The target is a DUF1579 domain-containing protein from Acidobacteriota.

Target sequence: MTNLVRIICLAVFVFQQQPSRPTQPTDPMPPPNLDYFVGSWEFDWNVPESPLGPAGKMKGTETYRKVLSGQMYESEIKGEGPDGQFQGRAITSYDDKEKLVSRYELFSFGLSTFKSGTIGGDLGGYYTIFWESAPIKKGGHTVKLKGKTQMLSPAHYRLLTEISVDGGPYTSLGNPWFRKVDAKPGQ

Starting minibinder sequence: SIEKIKEQLEKMKEGAEAGVSEEEMKKLYDEMVELVYEVMSDEAEKLMDEAVEIYEEYLERMRQ

Predicted complex (target, then binder):
């Protein structure tokens, strides 16, 4: 088959693709694969003031590796925030039976969190996690977080975070982007 | 720049309307992501949201 035939015909060529996913709207979606996060990511977060900490810039890296088996990941966080350098550790898992993502976080500045949520929005193999936190007790306040982790491409994901203090309305806690460390700029 | 982001968004709109291949649309979309990342302003984030919607709609149409 010649390239001229390809140029003239707008129809899908039989041999161009092997679809790895449903081809009809009612087909089952393939299971999400959180291996996407494995590796190192750098972030830059402009954080507003809240009971969780002062306003300012938080930057650093988060490095994921697979642990135990398949659907479980440990990550190491290293960064610098308004009060100096900090470290963190997180465990992230996906329960395909319950369709539930869970994440426990511990930070050197005394914060611990538990988040859970569901996965949706297949963007050609890039998913969005819609999550909420368990209540966080900090400085005499009860804080709740919600938001989404949106996989945008092989090299970028963003976190869209909102905060509620003592049952108040949710307001933005910033929208940091994460860039894969090994990815070349503008590939 | 915001101007380059807007130009890239128009390329995505045009590609979606023309029914370009999934490989070509993914390339346009991935380039959009990189351009937004270099700016990361409120306006750039809104343009990124539009790009996600265009790409989602395109993928849905290609499955029909």
């Amino acid at each position: 088959m010649t390239n001229l035939v390809r140029i003239i015909c707008l129809a899908v060529f039989v041999f161009q693709q092997q679809p790895s996913r449903p081809t009809q709207p009612t087909d089952p979606m393939p299971p999400p694969n959180l291996d996407y996060f494995v590796g190192s990511w750098e972030f830059d977060w402009n954080v507003p003031e809240s009971p969780l900490g002062p306003a300012g810039k938080m930057k650093g890296t988060e490095t994921y590796r697979k642990v135990l088996s398949g659907q479980m990941y440990e990550s190491e966080i290293k960064g610098e925030g308004p009060d100096g350098q900090f470290q963190g550790r997180a465990i992230t898992s996906y329960d395909d039976k319950e369709k539930l993502v869970s994440r426990y976080e511990l930070f050197s500045f005394g914060l611990s969190t538990f988040k859970s949520g569901t996965i949706g929005g297949d963007l050609g193999g890039y998913y969005t996690i819609f999550w909420e936190s368990a209540p966080i007790k900090k400085g005499g306040h009860t804080v709740k977080l919600k938001g989404k982790t949106q996989m945008l491409s092989p090299a970028h994901y963003r976190l869209l975070t909102e905060i509620s203090v003592d049952g108040g309305p949710y307001t933005s806690l910033g929208n940091p982007w994460f860039r894969k460390v090994d990815a070349k700029p503008g590939q | 720049s915001i101007e380059k982001i807007k130009e890239q968004l128009e390329k995505m709109k045009e590609g979606a309307e023309a029914g370009v291949s999934e490989e070509e649309m993914k390339k346009l979309y991935d380039e959009m992501v990189e351009l937004v990342y270099e700016v990361m302003s409120d306006e750039a984030e809104k343009l990124m949201d539009e790009a996600v919607e265009i790409y989602e709609e395109y993928l849905e149409r290609m499955r029909q």

All structures and effects described here are computational predictions, and real binding may differ.

The D49P mutant is compared with the starting design, and its predicted binding is far worse. Binder D49, in helix 3, forms a salt bridge with target R158, whereas the mutant cannot be placed on the target with confidence. Proline removes the charge and lacks the backbone NH that a helix needs, so it probably costs both the bridge and the local helical structure.

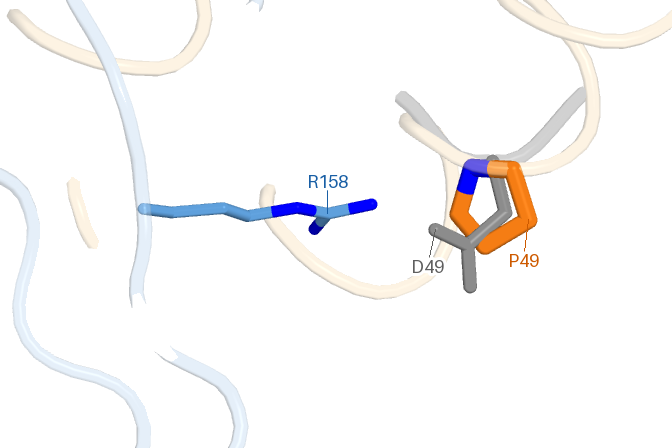
D49P overlaid on the earlier design's pose near target R158, with the old side chain gray, the new one orange and target residues blue. The close-ups each come from a single predicted structure, whose polar contacts are dashed; only those that persist from model to model count as bonds in the text.

Versus the starting design, Y37R is predicted to bind about equally well and is not kept. Binder Y37, in helix 2, lies against target H156, W177 and R179. Arginine preserves this packing and adds a hydrogen bond to H156, while binder M48 gains contact with target R158. However, the new positive charge sits close to R179, and binder E34 loses its salt bridge to that residue. The gains and losses appear to cancel.

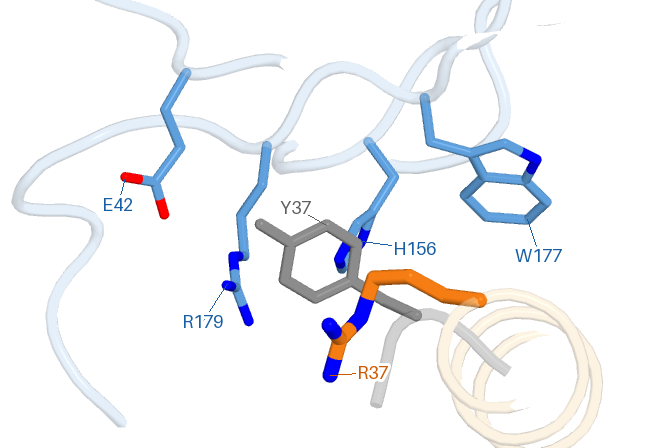
Y37R with target E42, H156, W177 and R179.

With L59D installed, the design is expected to be an inferior binder. Binder L59, in helix 3, rests on L123 in a target loop, but aspartate only grazes target D122. Binder Y29 also loses its packing and backbone hydrogen bond with target L152. The likely cost is the exchange of a hydrophobic contact for a negative charge near another acidic residue.

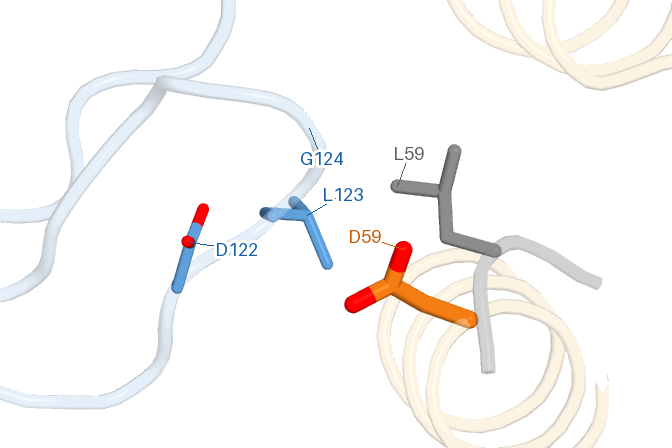
L59D with target D122, L123 and G124.

As a result of V33T, predicted affinity falls. Binder V33, in helix 2, packs against target L152, H156 and W177. Threonine keeps L152 and picks up S153 but loses both rings, and a new contact between binder K26 and target Y126 does not compensate. Since the side chains are similar in shape, the polar hydroxyl is probably what suits this largely nonpolar site poorly.

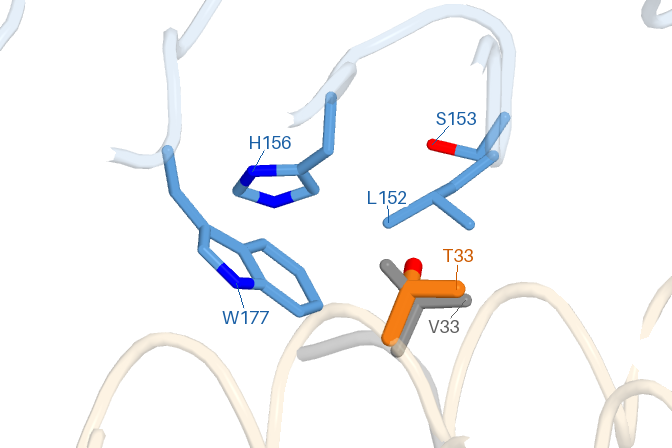
V33T with target L152, S153, H156 and W177.

Introduced into the binder, D49S lowers the computed affinity. The salt bridge to target R158 becomes a neutral hydrogen bond. Binder M48 gains packing on R158, but binder E34 loses its hydrogen bond to target H156. Serine is less disruptive than proline, yet both results suggest that R158 is best paired with a negative charge here.

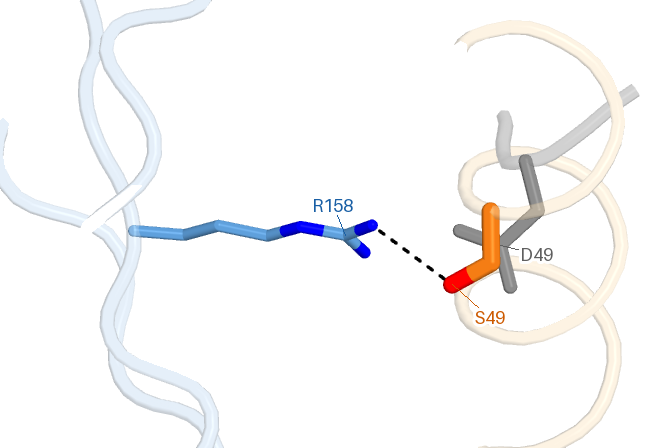
D49S with target R158.

The D30H mutant is compared with the starting design, and its predicted binding is better. Binder D30, in helix 2, hardly reaches target S153, whereas histidine packs against both S153 and P154. The ring plausibly offers a broader surface to this turn in the target. The gain comes even though binder Y29 loses its hydrogen bond and packing with target L152, and binder E34 its salt bridge with target R179. This mutant becomes the best design so far.

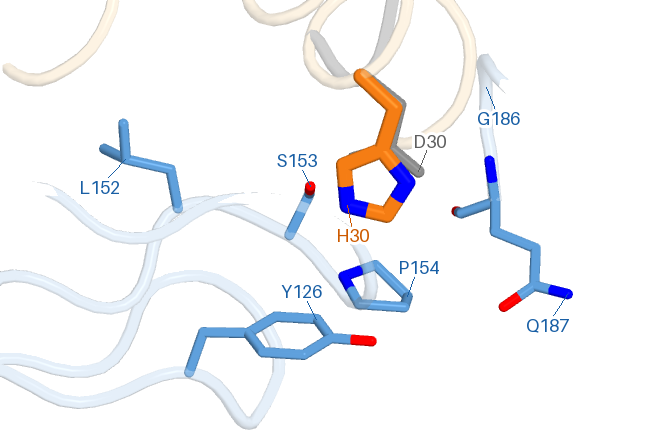
D30H, with the old binder overlaid on the new pose, beside target Y126, L152, S153, P154, G186 and Q187.

Versus the best design so far, Y37N is predicted to bind worse. Asparagine still packs on target H156 and W177 and adds a hydrogen bond to H156, but it no longer reaches R179. Given that arginine is tolerated, binder position 37 appears to need a side chain long enough to cover this surface, though not necessarily an aromatic one.

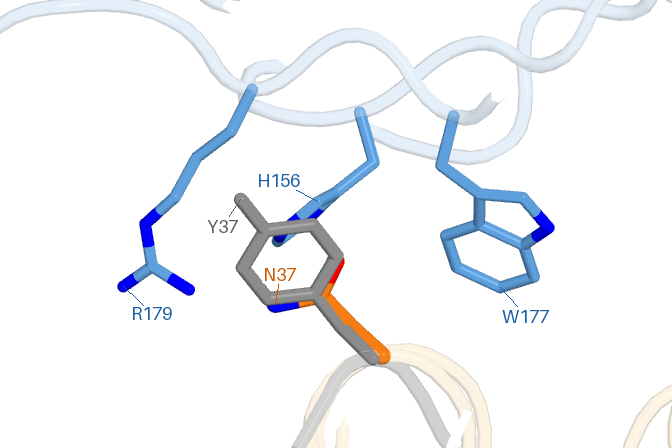
Y37N with target H156, W177 and R179.

With E45K installed, the design is expected to be a far inferior binder. Binder E45, in helix 3, forms a salt bridge with target R158 and both packs on and hydrogen-bonds to target W177. Lysine retains only the packing, and the pose shifts. Binder H30 leaves target S153 for Y126 and the G124 backbone, binder Y55 meets G124, and binder E34 loses its hydrogen bond to target H156. Reversing the charge beside R158 probably removes an anchor that holds the binder in position.

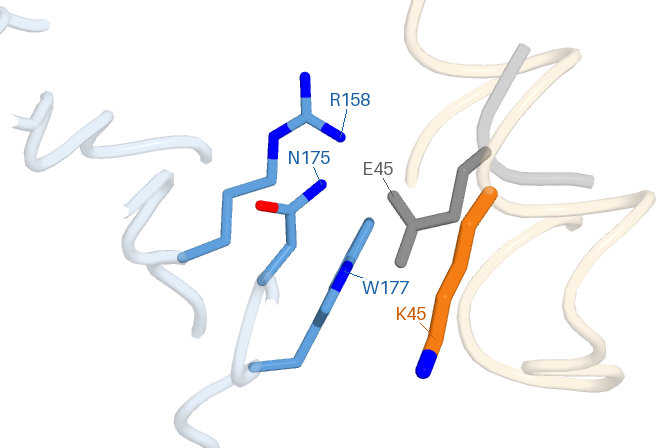
E45K with target R158, N175 and W177.

As a result of V36L, predicted affinity drops sharply. Binder position 36, in helix 2, packs on target W177 with either side chain, but in the mutant binder E45 loses its own packing on that ring. Leucine branches farther from the backbone and may crowd the arrangement around W177, although this small change in contacts does not fully explain so large a loss.

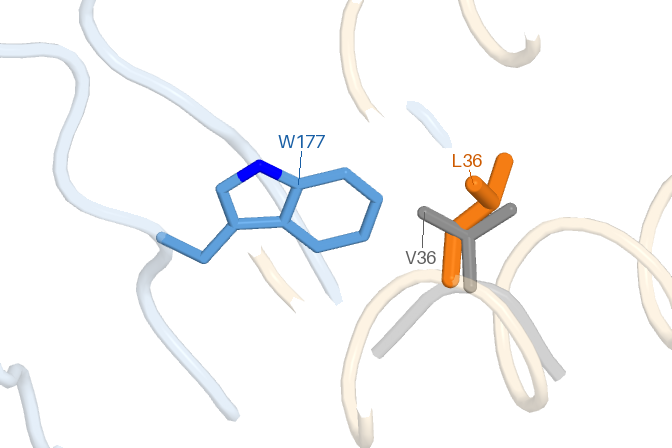
V36L with target W177.

Introduced into the binder, V36I leaves the computed affinity about the same and is not carried forward. Isoleucine maintains the contact with target W177, and binder H30 gains one with target Y126. Isoleucine is as large as leucine but branches at the beta carbon like valine, which suggests that shape matters more than volume here.

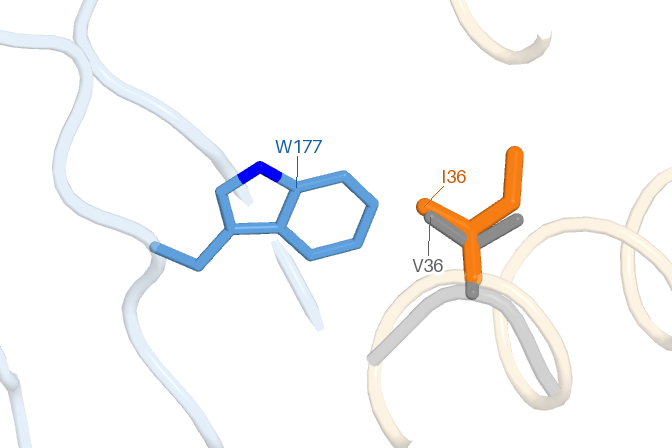
V36I with target W177.

The V52A mutant is compared with the best design so far, and its predicted binding is roughly equivalent, so valine stays. Binder V52, in helix 3, packs on target L123, which alanine only brushes. Binder H30 again picks up target Y126. The reduced packing may matter little because binder Y55, E56 and L59 also surround L123.

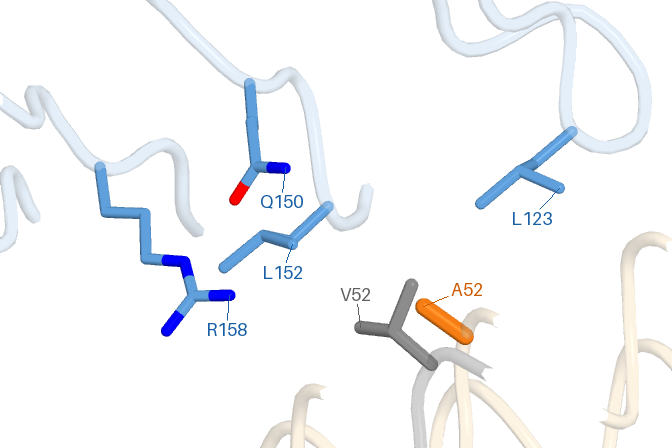
V52A with target L123, Q150, L152 and R158.

Versus the best design so far, E34D is predicted to bind about as well and is not adopted. Binder E34, in helix 2, hydrogen-bonds to target H156, while the shorter aspartate bonds to the backbone of G186 near the target's C-terminus. Binder H30 also gains contact with target Y126. One polar partner seems able to stand in for the other.

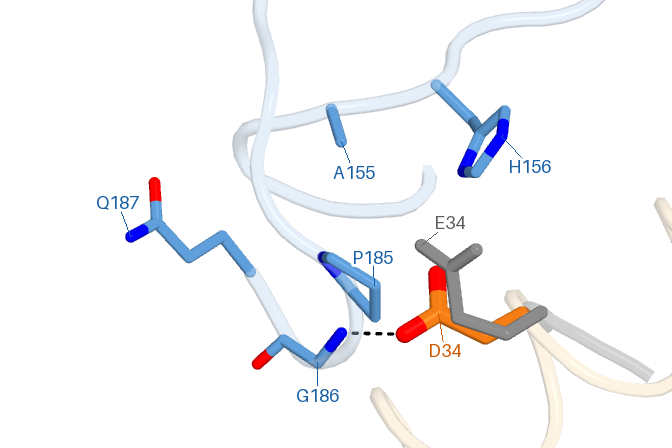
E34D with target A155, H156, P185, G186 and Q187.

With E60M installed, the design is expected to be an essentially equivalent binder, and glutamate is retained. Neither side chain at this helix 3 position makes a consistent contact with the target, which probably explains why exchanging a charge for a hydrophobic group has little effect.

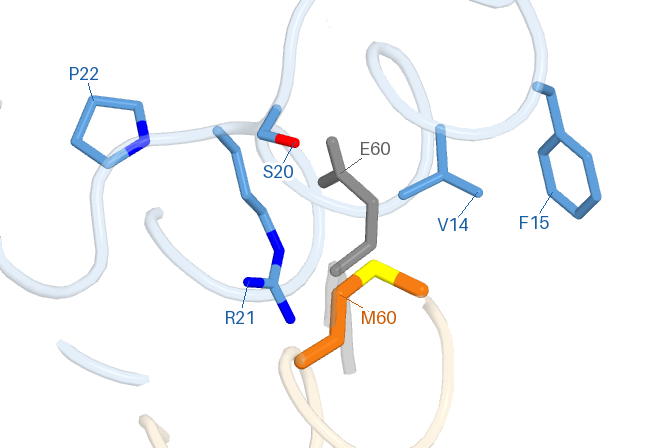
E60M with target V14, F15, S20, R21 and P22.

As a result of M40L, predicted affinity rises. Binder position 40 lies in the loop between helices 2 and 3 and packs on target W177 both before and after the replacement. The contacts therefore do not explain the gain, although the less flexible leucine may sit more firmly against the indole ring. This mutant, which also carries D30H, becomes the best design so far.

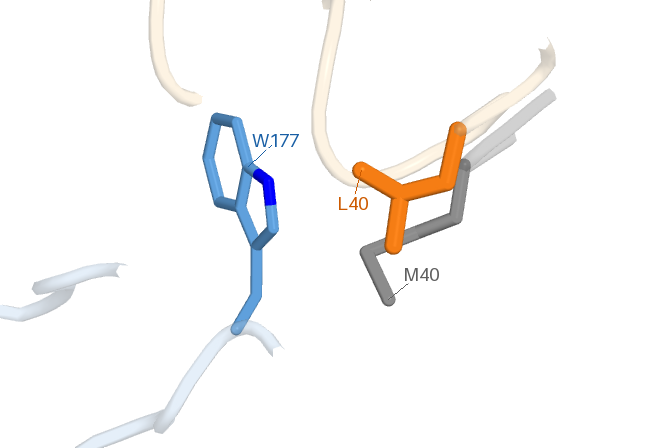
M40L with target W177.

Introduced into this design, L40V reduces the computed affinity. Valine is hydrophobic but shorter, and it loses steady contact with the target. Methionine and leucine both reach target W177, so the binder loop appears to need that extra length.

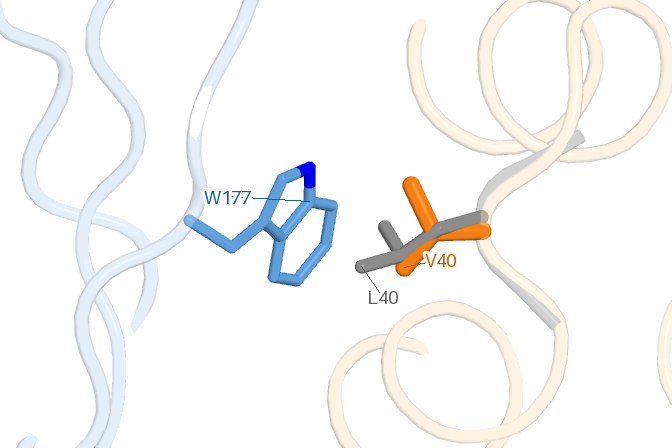
L40V, with the old binder overlaid on the new pose, beside target W177.

The Y29H mutant is compared with the best design so far, and its predicted binding is better. Binder Y29, in helix 2, packs on target L123 but has not engaged L152 since D30H. Histidine touches these leucines only lightly, so added contact does not account for the gain. The smaller ring may let the surrounding residues settle more comfortably. The replacement is kept alongside D30H and M40L.

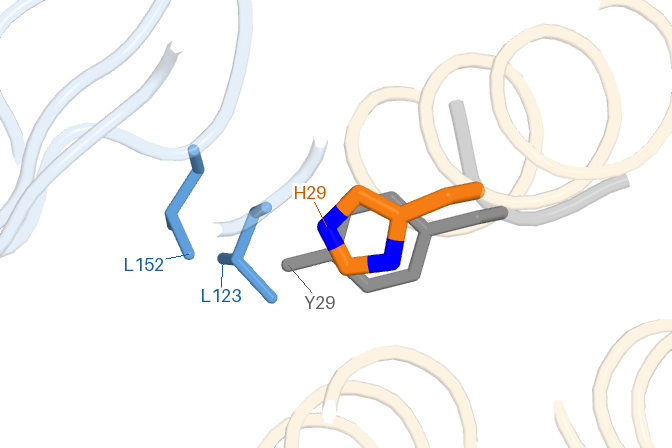
Y29H with target L123 and L152.

Versus the best design so far, V33E is predicted to bind far worse. Glutamate forms hydrogen bonds to target S153 and H156 and still packs on H156, but it gives up the valine's contacts with L152 and W177. Binder H30 also loses target Y126 and P154, and binder E34 loses its hydrogen bond to H156. As with threonine, polarity seems poorly suited to this site, and burying a charge probably costs more than the new bonds repay.

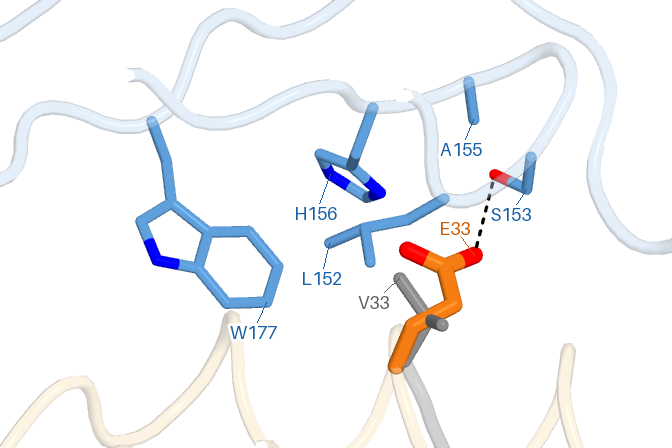
V33E with target L152, S153, A155, H156 and W177.

The best design overall combines Y29H, D30H and M40L. It has a confidently modelled interface and is predicted to bind far better than the starting design.

Final sequence: SIEKIKEQLEKMKEGAEAGVSEEEMKKLHHEMVELVYEVLSDEAEKLMDEAVEIYEEYLERMRQ

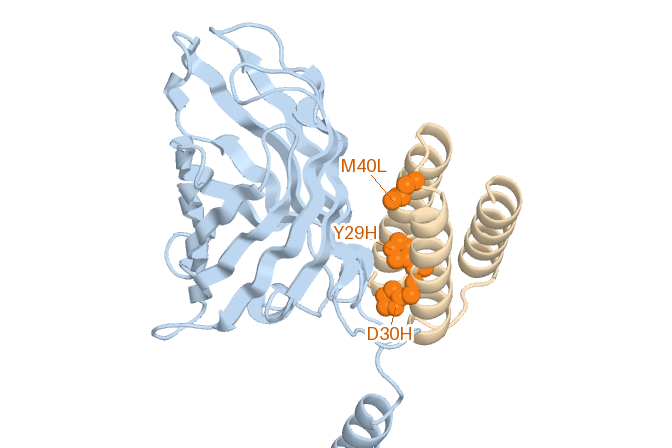
The final complex, with the target pale blue, the binder pale orange and side chains that differ from the start as orange spheres.

For this target, the predictions favor a close hydrophobic fit around W177 and its neighbors L152 and H156. On the binder, that means a small nonpolar residue such as valine at 33, beta-branched valine or isoleucine at 36, a long side chain such as tyrosine at 37, and leucine at 40. They also favor acidic residues at binder positions 45 and 49 to pair with target R158, and a hydrophobic residue at 59 against target L123. Histidine is preferred to aspartate at binder position 30, where it ultimately lies against target Y126, S153 and P154, and to tyrosine at 29. Positions 34, 52 and 60 tolerate the replacements tried.

The predictions disfavor polar or charged residues at binder position 33, leucine at 36, shortened side chains at 37 or 40, a positive charge at 45, serine or proline at 49, and aspartate at 59. In these models, a new hydrogen bond does not make up for lost packing around target H156 and W177 or for a lost salt bridge to target R158.